# Antibody Fv variants against a Streptomyces TNT-related glycohydrolase toxin

## The starting design and its pose

The starting design was an antibody Fv modelled against a glycohydrolase toxin TNT-related protein from Streptomyces, possibly a single domain of it. All structures and outcomes described here were predicted computationally, and none was tested by experiment.

Target sequence: MRLWRRRKRQERPAGGAEVWDRFGSPLGRFAHPKGTPFAQRSLPPTHLKCGYHVYSWIRPWSPEDVERYGVIQSGKVAPWFGQPGGGTQFMLPEGISVQWLIDRGYIREEPVR

Starting design: VH: QITLKESGPTLVKPTQTLTLTCTFSGFSLSTSGVSVSWIRQPPGKALEWLASIEFNGRKNNNPSLKSRLTVTKDTSKNQVVLTMTNMDPVDTATYYCARGLEHPGTDPLSIVWGQGTLVTVSS VL: DIQMTQSPSSLSTSVGDRVTITCRASQGISKGLAWYQQKPGKAPKLLIYAADTLESGVASRFSGSGSGTDFTFTISSLQPEDVATYFCQQLYDLPYTFGQGTKLEIK

Predicted starting complex, target first:
Amino acid sequence: MRLWRRRKRQERPAGGAEVWDRFGSPLGRFAHPKGTPFAQRSLPPTHLKCGYHVYSWIRPWSPEDVERYGVIQSGKVAPWFGQPGGGTQFMLPEGISVQWLIDRGYIREEPVR
Amino acid sequence: QITLKESGPTLVKPTQTLTLTCTFSGFSLSTSGVSVSWIRQPPGKALEWLASIEFNGRKNNNPSLKSRLTVTKDTSKNQVVLTMTNMDPVDTATYYCARGLEHPGTDPLSIVWGQGTLVTVSS
Amino acid sequence: DIQMTQSPSSLSTSVGDRVTITCRASQGISKGLAWYQQKPGKAPKLLIYAADTLESGVASRFSGSGSGTDFTFTISSLQPEDVATYFCQQLYDLPYTFGQGTKLEIK
């Protein structure tokens, strides 16, 4: 099983404008650009009933953060769980979860509505 | 069935370099969300996480041991190799490899351990 | 590094009793905590992850709770096969650190 179809990229989200969303707990390492259609995420269909969260970047992932903690990678999701994939998926470095980012002020959870 | 097995020398002299191989089956390190970690346990003491390597090639080392540790993989052989330089008697421990799995749909990390191998560092 | 302090260091009780073991983290780790069982000469076995989620195939008498810095592991009714050392691990921030363990024995 492949996470992404072909190329992966390194990302340094800028504060103030970049918005992610995620189906799943904040202890995970994966997210998508807000509004990515569910089928493009290649998640199990049961995740539609999991918590849905929206996060805004407020403190950028700096070159110092890359050196200290690692790169944030992105790629086009491969097909999985009977879903076509093709959406953009972000993966946080090992040891970095969404909750870790919240706790350190990199992102803020937004109201869904 | 997922299995991992550690192999390498059981006796190492002080200052020598330890090389341990983790050979595994039932999964591939090229699988999304998979990592292999090394953990050690000195006799009668707490476990200590040493290093990891992820499916995408990313590596992490325990900062307290960073300069002594190298972790590499050979995905085609289903192997991960730990190299630890300048061994000392305090490094005597059982060394484990473990598969971690964090899938986009399966937060948080699930861990399966190998059986471990005792490495004694003595003259 | 985040230090994990486990209590008690050892415990002796009777079959059928409720067992409670605690871990305290030196700083907040949200629910990034796992509980393991280790029998002598054996590799650790994952019982609980995300502080309160039971691993597949693990008996329902095992449970966990907590968030932040204070965590509890419970065996609702101790069985003879539960004699082991139990320990926690934080998986919130590198390096992933472990508690020192609690040796569980039957009277």
């Amino acid at each position: 099983m492949r996470l992404w179809r072909r190329r992966k990229r390194q990302e340094r989200p800028a504060g103030g404008a970049e918005v992610w969303d995620r189906f799943g707990s904040p202890l995970g390492r994966f997210a998508h650009p807000k509004g990515t259609p569910f089928a493009q995420r290649s998640l199990p269909p049961t995740h539609l009933k999991c918590g849905y969260h929206v996060y805004s970047w407020i403190r950028p992932w700096s070159p110092e953060d890359v050196e200290r903690y690692g790169v944030i990678q992105s790629g086009k999701v491969a097909p999985w769980f009977g879903q076509p994939g093709g959406g953009t998926q972000f993966m946080l470095p090992e040891g970095i979860s969404v909750q870790w980012l919240i706790d350190r002020g990199y992102i803020r959870e937004e109201p869904v509505r | 069935q997922i299995t991992l097995k550690e192999s390498g020398p059981t006796l190492v002299k002080p200052t020598q370099t330890l090389t341990l191989t983790c050979t595994f089956s039932g999964f591939s390190l090229s699988t999304s969300g998979v990592s292999v970690s090394w953990i050690r346990q000195p006799p009668g003491k707490a476990l200590e996480w040493l290093a990891s390597i992820e499916f995408n090639g990313r590596k992490n080392n325990n900062p307290s041991l960073k300069s002594r540790l190298t972790v590499t993989k050979d995905t085609s052989k289903n192997q991960v190799v730990l190299t630890m330089t300048n061994m000392d008697p305090v490094d005597t421990a059982t060394y484990y490899c473990a598969r971690g799995l964090e899938h986009p749909g399966t937060d948080p990390l699930s861990i399966v351990w190998g059986q471990g191998t005792l490495v004694t560092v003595s003259s | 590094d985040i230090q994990m302090t486990q209590s008690p260091s050892s415990l002796s009780t009777s079959v059928g009793d409720r067992v409670t073991i605690t871990c305290r983290a030196s700083q907040g780790i949200s629910k990034g905590l796992a509980w393991y069982q280790q029998k002598p000469g054996k590799a650790p076995k994952l019982l609980i992850y995300a502080a309160d989620t039971l691993e597949s195939g693990v008996a329902s008498r095992f449970s966990g709770s907590g968030s932040g810095t204070d965590f509890t592991f419970t065996i609702s009714s101790l069985q003879p096969e539960d004699v082991a050392t139990y320990f926690c691990q934080q998986l919130y921030d590198l390096p992933y650190t472990f508690g020192q363990g609690t040796k569980l024995e039957i009277k």

Numbering runs sequentially along each chain and follows no antibody scheme. Heavy-chain CDR-H2 gathered around target E94, a loop residue, and reached target R29 and M91. CDR-H1 lay against the target's N-terminus, while CDR-H3 met target R22, F30 and their surroundings. Light-chain CDR-L3 ran from target G95 to the helix carrying W100, D103 and R104.

Each step ranked a variant against the parent sequence, meaning the best design up to that point.

## CDR-H2 and CDR-L3 around the target's E94 loop

Step 1 introduced heavy-chain S52L, replacing a serine that hydrogen-bonded to target E94. The variant was predicted to behave as a poorer binder than the parent sequence and was set aside. It had no reliable pose. Leucine cannot supply the hydrogen bond and probably placed nonpolar bulk beside the carboxylate.

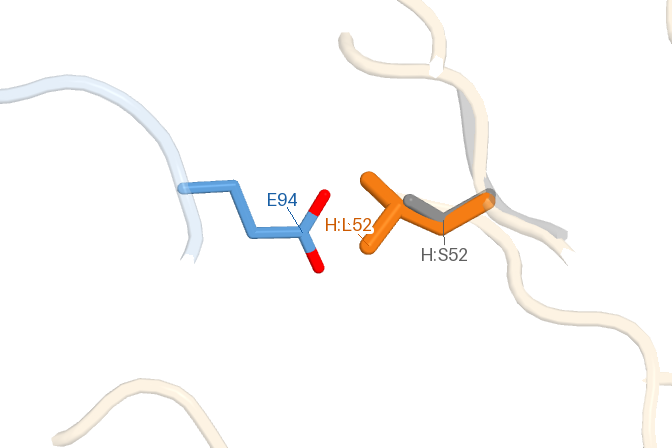
Heavy-chain S52L is superposed on the parent's pose near target E94, with the old side chain gray, the new one orange and target residues blue. Dashes in these pictures mark polar contacts in a single prediction; the text counts only contacts that most of the models share.

Step 2 made heavy-chain E54S, at a glutamate that formed a salt bridge with target R29 while resting against the like-charged target E94. Grafting it onto the parent sequence loosened the predicted grip, and it was not kept. The complex could not be modelled with confidence. The pairing with R29 may have been worth more than any relief from charge repulsion.

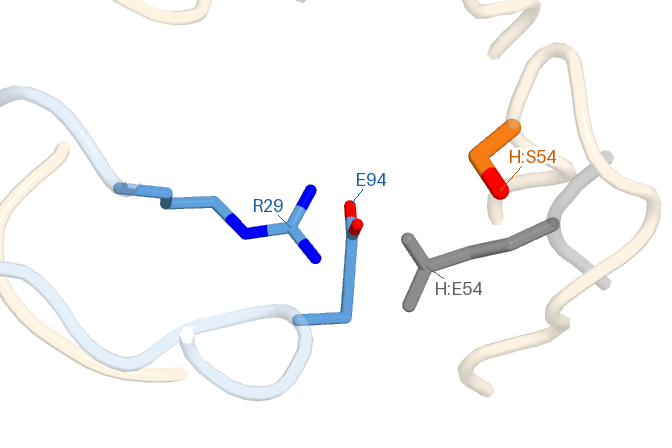
Heavy-chain E54S is shown with target R29 and E94.

In step 3, heavy-chain F55L replaced a ring that lay against target M91, on a strand. Computed recognition of the target was poorer than in the parent sequence, which was retained. No dependable pose emerged, but the flat aromatic face plausibly covered the methionine better than a branched side chain could.

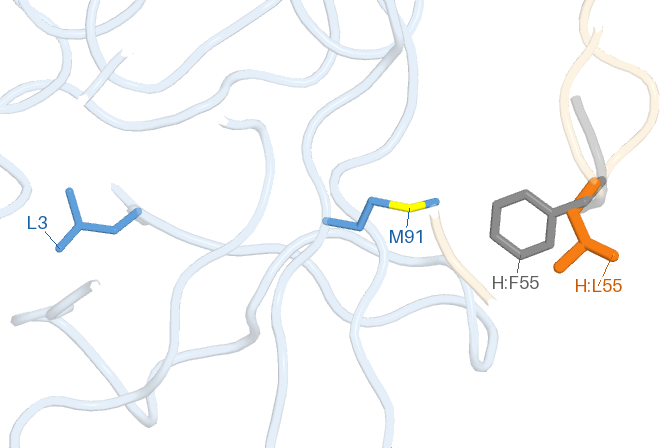
Heavy-chain F55L is shown with target L3 and M91.

Step 4 tested light-chain Y96L, at a tyrosine hydrogen-bonded to the backbone of target G95. The Fv bearing it was predicted to adhere less well than the parent sequence and was dropped. Its placement was uncertain. Leucine lacks both the reach and the hydroxyl of tyrosine, which likely cost this attachment to the loop.

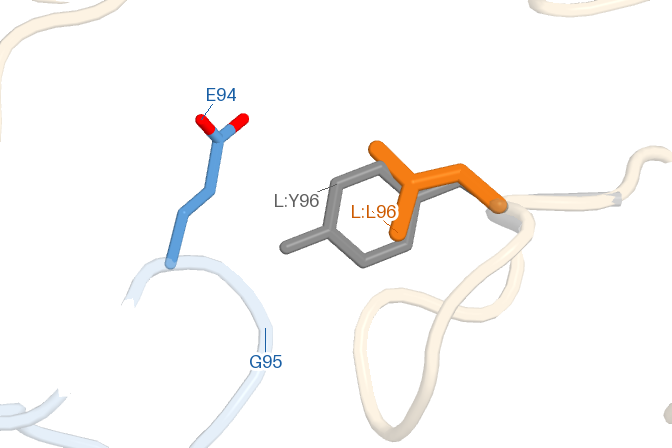
Light-chain Y96L is shown with target E94 and G95.

## CDR-H1 and the target's N-terminus

Step 5 introduced heavy-chain S32I, where the serine touched target L3. The variant behaved as a greatly improved binder in the predictions and became the parent sequence. Isoleucine kept the contact with L3 and also reached target W4. A larger nonpolar side chain probably suited these hydrophobic loop residues better than a small hydroxyl did.

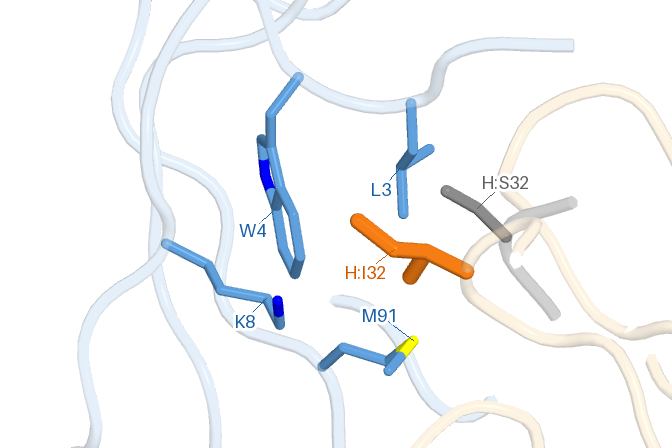
Heavy-chain S32I is shown with target L3, W4, K8 and M91, with the earlier binder superposed on the variant's pose.

## The target's W100 helix and E94 loop

Step 6 made light-chain D93Y. The aspartate had rested against target W100, hydrogen-bonded to it and formed a salt bridge with target R104. Adding the mutation to the parent sequence sharply loosened the modelled grip, so D93 stayed. No trustworthy pose was obtained. Loss of the charge opposite R104 was a likely cause, perhaps compounded by the ring's bulk.

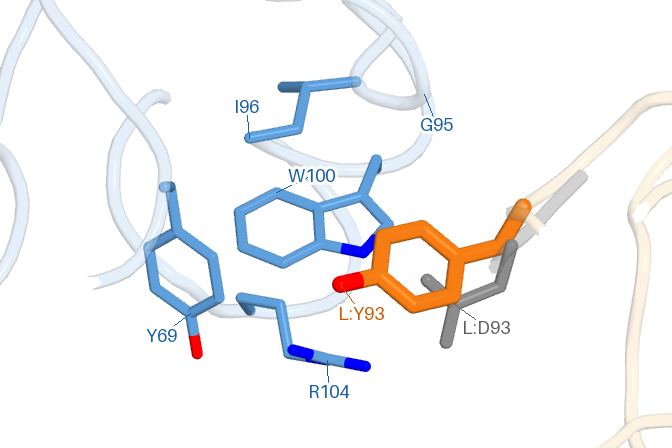
Light-chain D93Y is shown with target Y69, I96, W100 and R104.

In step 7, light-chain Y92L replaced a tyrosine that lay on target W100 and hydrogen-bonded to target D103 and R104. Predicted recognition was far poorer than in the parent sequence, and the mutation was discarded. The pose was unresolved. Leucine presumably could replace neither the aromatic packing nor the polar bonds to the helix.

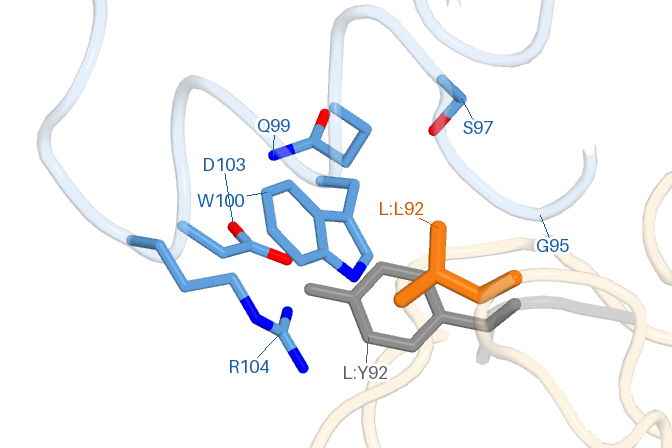
Light-chain Y92L is shown with target Q99, W100, D103 and R104.

Step 8 tested heavy-chain S52K, again removing the serine's hydrogen bond to target E94. This Fv was predicted to hold the target far less well than the parent sequence and was not carried forward. It could not be placed reliably. Although lysine could in principle pair with glutamate, this result and that for S52L suggested room for only a small side chain.

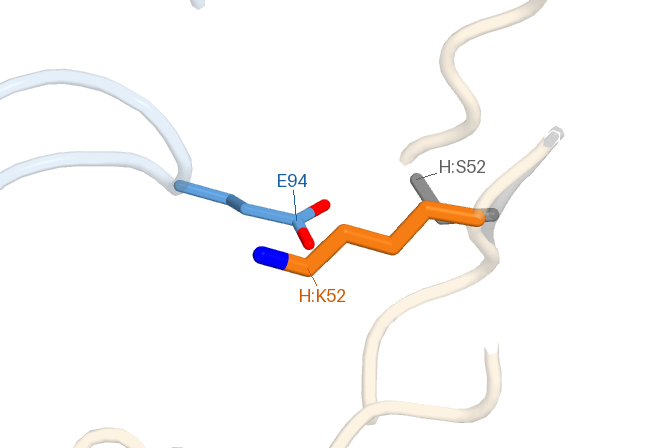
Heavy-chain S52K is superposed on the parent's pose beside target E94.

Step 9 introduced heavy-chain N60M, at an asparagine that also hydrogen-bonded to target E94. The variant was computed to be a severely compromised binder, leaving the parent sequence unchanged. Its binding geometry remained uncertain. Methionine has no side-chain donor and probably left the carboxylate less well satisfied.

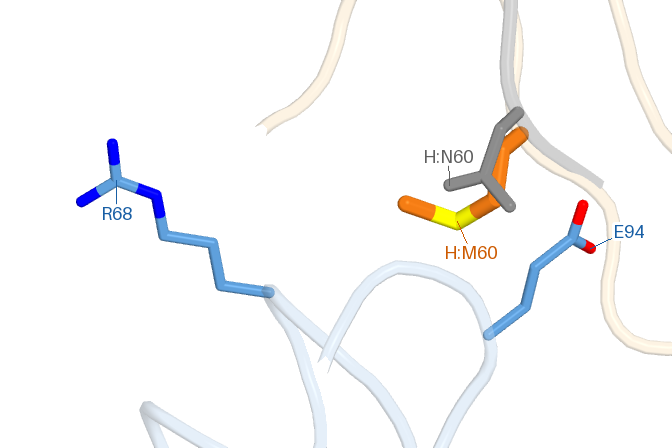
Heavy-chain N60M is shown with target R68 and E94.

## CDR-H3 at target R29 and F30

Step 10 made heavy-chain E102P. In the parent sequence this glutamate only leaned on target R29, without the salt bridge seen in the starting design. Grafting in the proline greatly tightened the predicted grip, and the variant became the parent sequence, now carrying heavy-chain S32I/E102P.

Proline contacted target R29 and F30. Elsewhere, heavy-chain S35 gained a hydrogen bond to target E94, and heavy-chain R58 met target G70. The ring may have stiffened CDR-H3 in a suitable shape while offering F30 a nonpolar surface.

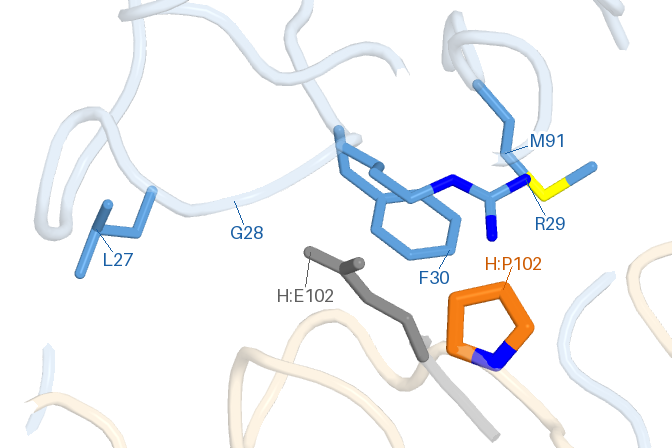
Heavy-chain E102P is shown with target L27, G28, R29, F30 and M91.

## Contacts around target M91, E94 and W100

In step 11, heavy-chain F55I replaced the phenylalanine lying against target M91. Modelled recognition fell far below that of the parent sequence, and F55 was kept. Isoleucine made no persistent contact with the target. Together with F55L, this suggested that hydrophobicity alone was insufficient and that the ring's reach or shape mattered.

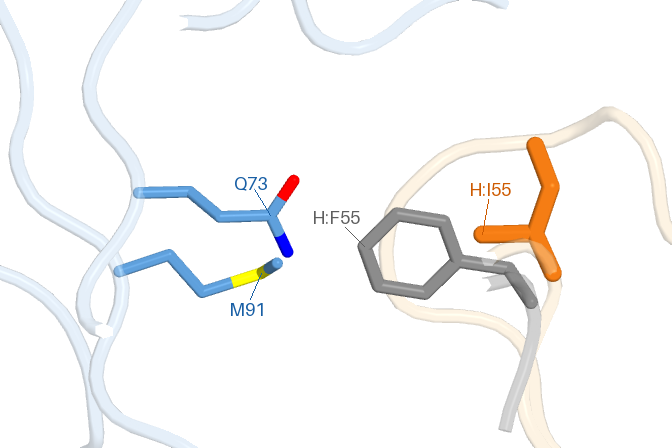
Heavy-chain F55I is shown with target Q73 and M91.

Step 12 tested light-chain D93F, removing the aspartate that bonded to target W100 and paired with target R104. The Fv bearing it was expected to adhere less well than the parent sequence and was set aside. Phenylalanine nestled against target Y69, I96 and W100. However, salt bridges from heavy-chain E54 to target R29 and heavy-chain D107 to target R22 disappeared, as did the hydrogen bond from light-chain Y92 to target R104. As with D93Y, an aromatic ring apparently could not make up for the aspartate's polar interactions.

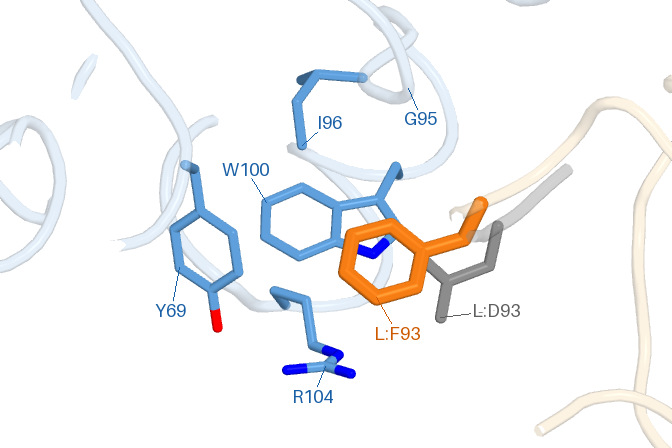
Light-chain D93F is shown with target Y69, I96, W100 and R104.

Step 13 introduced heavy-chain S37N, at a serine that only grazed target E94. The variant was predicted to be a weaker binder than the parent sequence and was not kept. Asparagine remained just as marginal to E94, while heavy-chain N56 gained packing against target Q73. These contacts did not explain the decline.

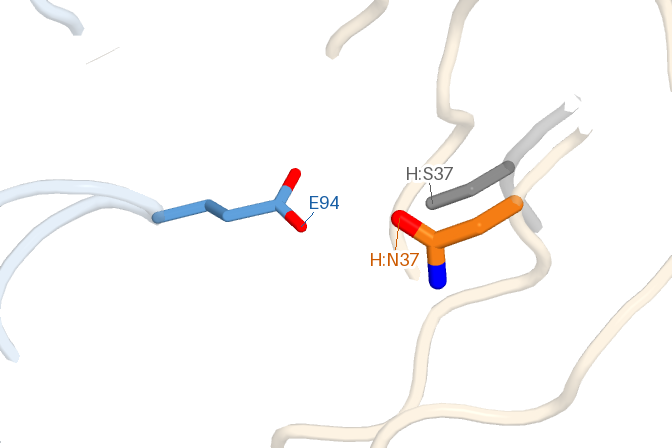
Heavy-chain S37N is shown with target E94.

Step 14 made heavy-chain G33Y, where the glycine scarcely reached target M91. Placing it in the parent sequence loosened the computed grip, so glycine stayed. Tyrosine contacted target L3, W4, F30 and M91 and hydrogen-bonded to target W4 and Q89, while heavy-chain R58 lost a hydrogen bond to the backbone of target E67. The added contacts did not account for the outcome; the loop may have depended on glycine's small size or backbone freedom.

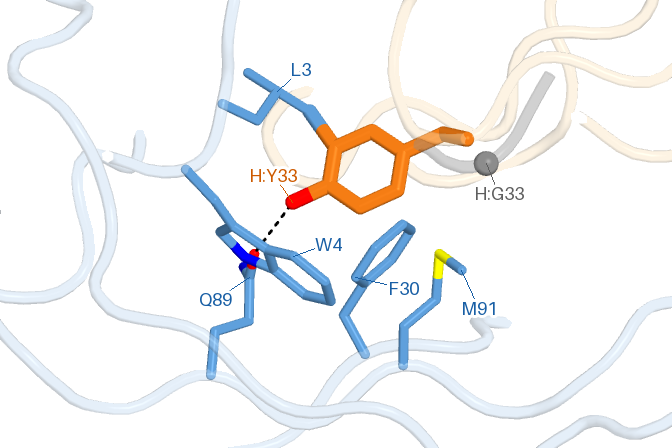
Heavy-chain G33Y is shown with target L3, W4, F30, Q89 and M91.

## The light chain at target L27 and the W100 helix

In step 15, light-chain G32L replaced a CDR-L1 glycine that lightly brushed target L27. Predicted recognition improved over the parent sequence, and the mutation was carried forward alongside heavy-chain S32I/E102P.

Leucine settled against L27, probably filling a gap with nonpolar surface. The backbone of heavy-chain G105 exchanged a hydrogen bond to target H47 for one to target R22. The gain came despite the loss of the salt bridge between heavy-chain D107 and target R22, and of packing between light-chain D93 and target W100.

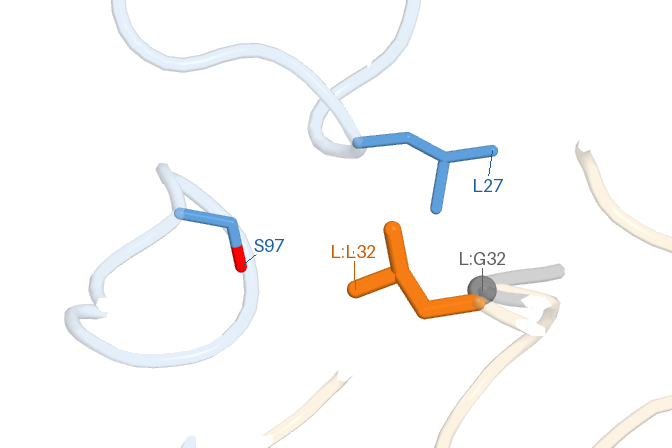
Light-chain G32L is shown with target L27 and S97.

Step 16 tested light-chain Y92F. The tyrosine had lain against target W100 and R104 and hydrogen-bonded to target D103 and R104. The resulting Fv was predicted to hold the target far less well than the parent sequence and was discarded. No reliable pose was found. Because only the hydroxyl was removed, its hydrogen bonds were probably central, consistent with Y92L.

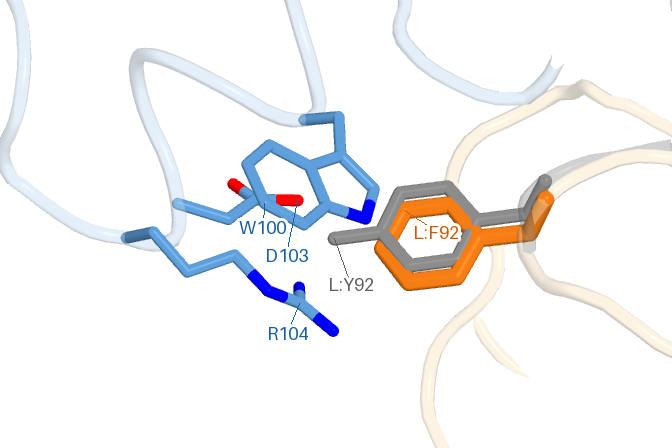
Light-chain Y92F is superposed on the parent's pose beside target W100, D103 and R104.

## CDR-H3 near target R22

Step 17 introduced heavy-chain G105L, at the glycine whose backbone hydrogen-bonded to target R22. In the predictions it behaved as a binder roughly equivalent to the parent sequence, which was retained. Leucine contacted target P44, H47 and F81, but the bond to R22 was absent and heavy-chain I32 lost contact with target L3. The gains and losses may have cancelled.

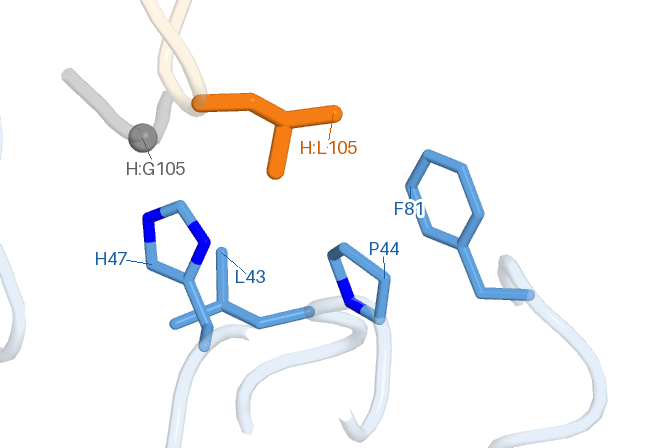
Heavy-chain G105L is shown with target L43, P44, H47 and F81.

## The whole interface

The highest-ranked design combined heavy-chain S32I/E102P with light-chain G32L. Its predicted binding was far better than that of the starting design, and its interface was modelled with confidence.

Final design: VH: QITLKESGPTLVKPTQTLTLTCTFSGFSLSTIGVSVSWIRQPPGKALEWLASIEFNGRKNNNPSLKSRLTVTKDTSKNQVVLTMTNMDPVDTATYYCARGLPHPGTDPLSIVWGQGTLVTVSS VL: DIQMTQSPSSLSTSVGDRVTITCRASQGISKLLAWYQQKPGKAPKLLIYAADTLESGVASRFSGSGSGTDFTFTISSLQPEDVATYFCQQLYDLPYTFGQGTKLEIK

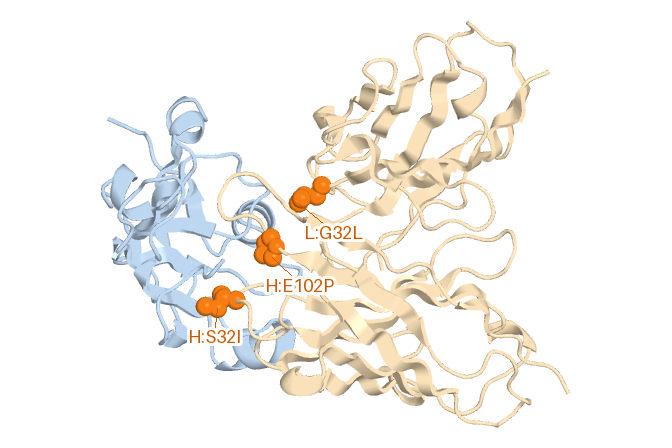
The final complex is shown with the target pale blue, the binder pale orange and the side chains that differ from the start as orange spheres.

The predictions favored compact polar side chains around target E94, which accepted hydrogen bonds from heavy-chain S35, S52 and N60. They also favored acidic residues at heavy-chain 54 and light-chain 93, opposite target R29 and R104 respectively. Tyrosine was preferred at light-chain 92, against the target's W100 helix, and at light-chain 96, against the backbone of target G95. Phenylalanine was preferred at heavy-chain 55, over target M91.

Around these anchors, the predictions rewarded moderately sized nonpolar residues: isoleucine at heavy-chain 32 for target L3, W4 and M91, proline at heavy-chain 102 for target R29 and F30, and leucine at light-chain 32 for target L27. They disfavored enlarging the side chains near target E94, trading the interface aromatics for aliphatic residues, removing the light-chain Y92 hydroxyl, and placing an aromatic ring at light-chain 93 or tyrosine at heavy-chain 33. Extra contact alone did not ensure better predicted binding, particularly when it replaced an existing polar interaction.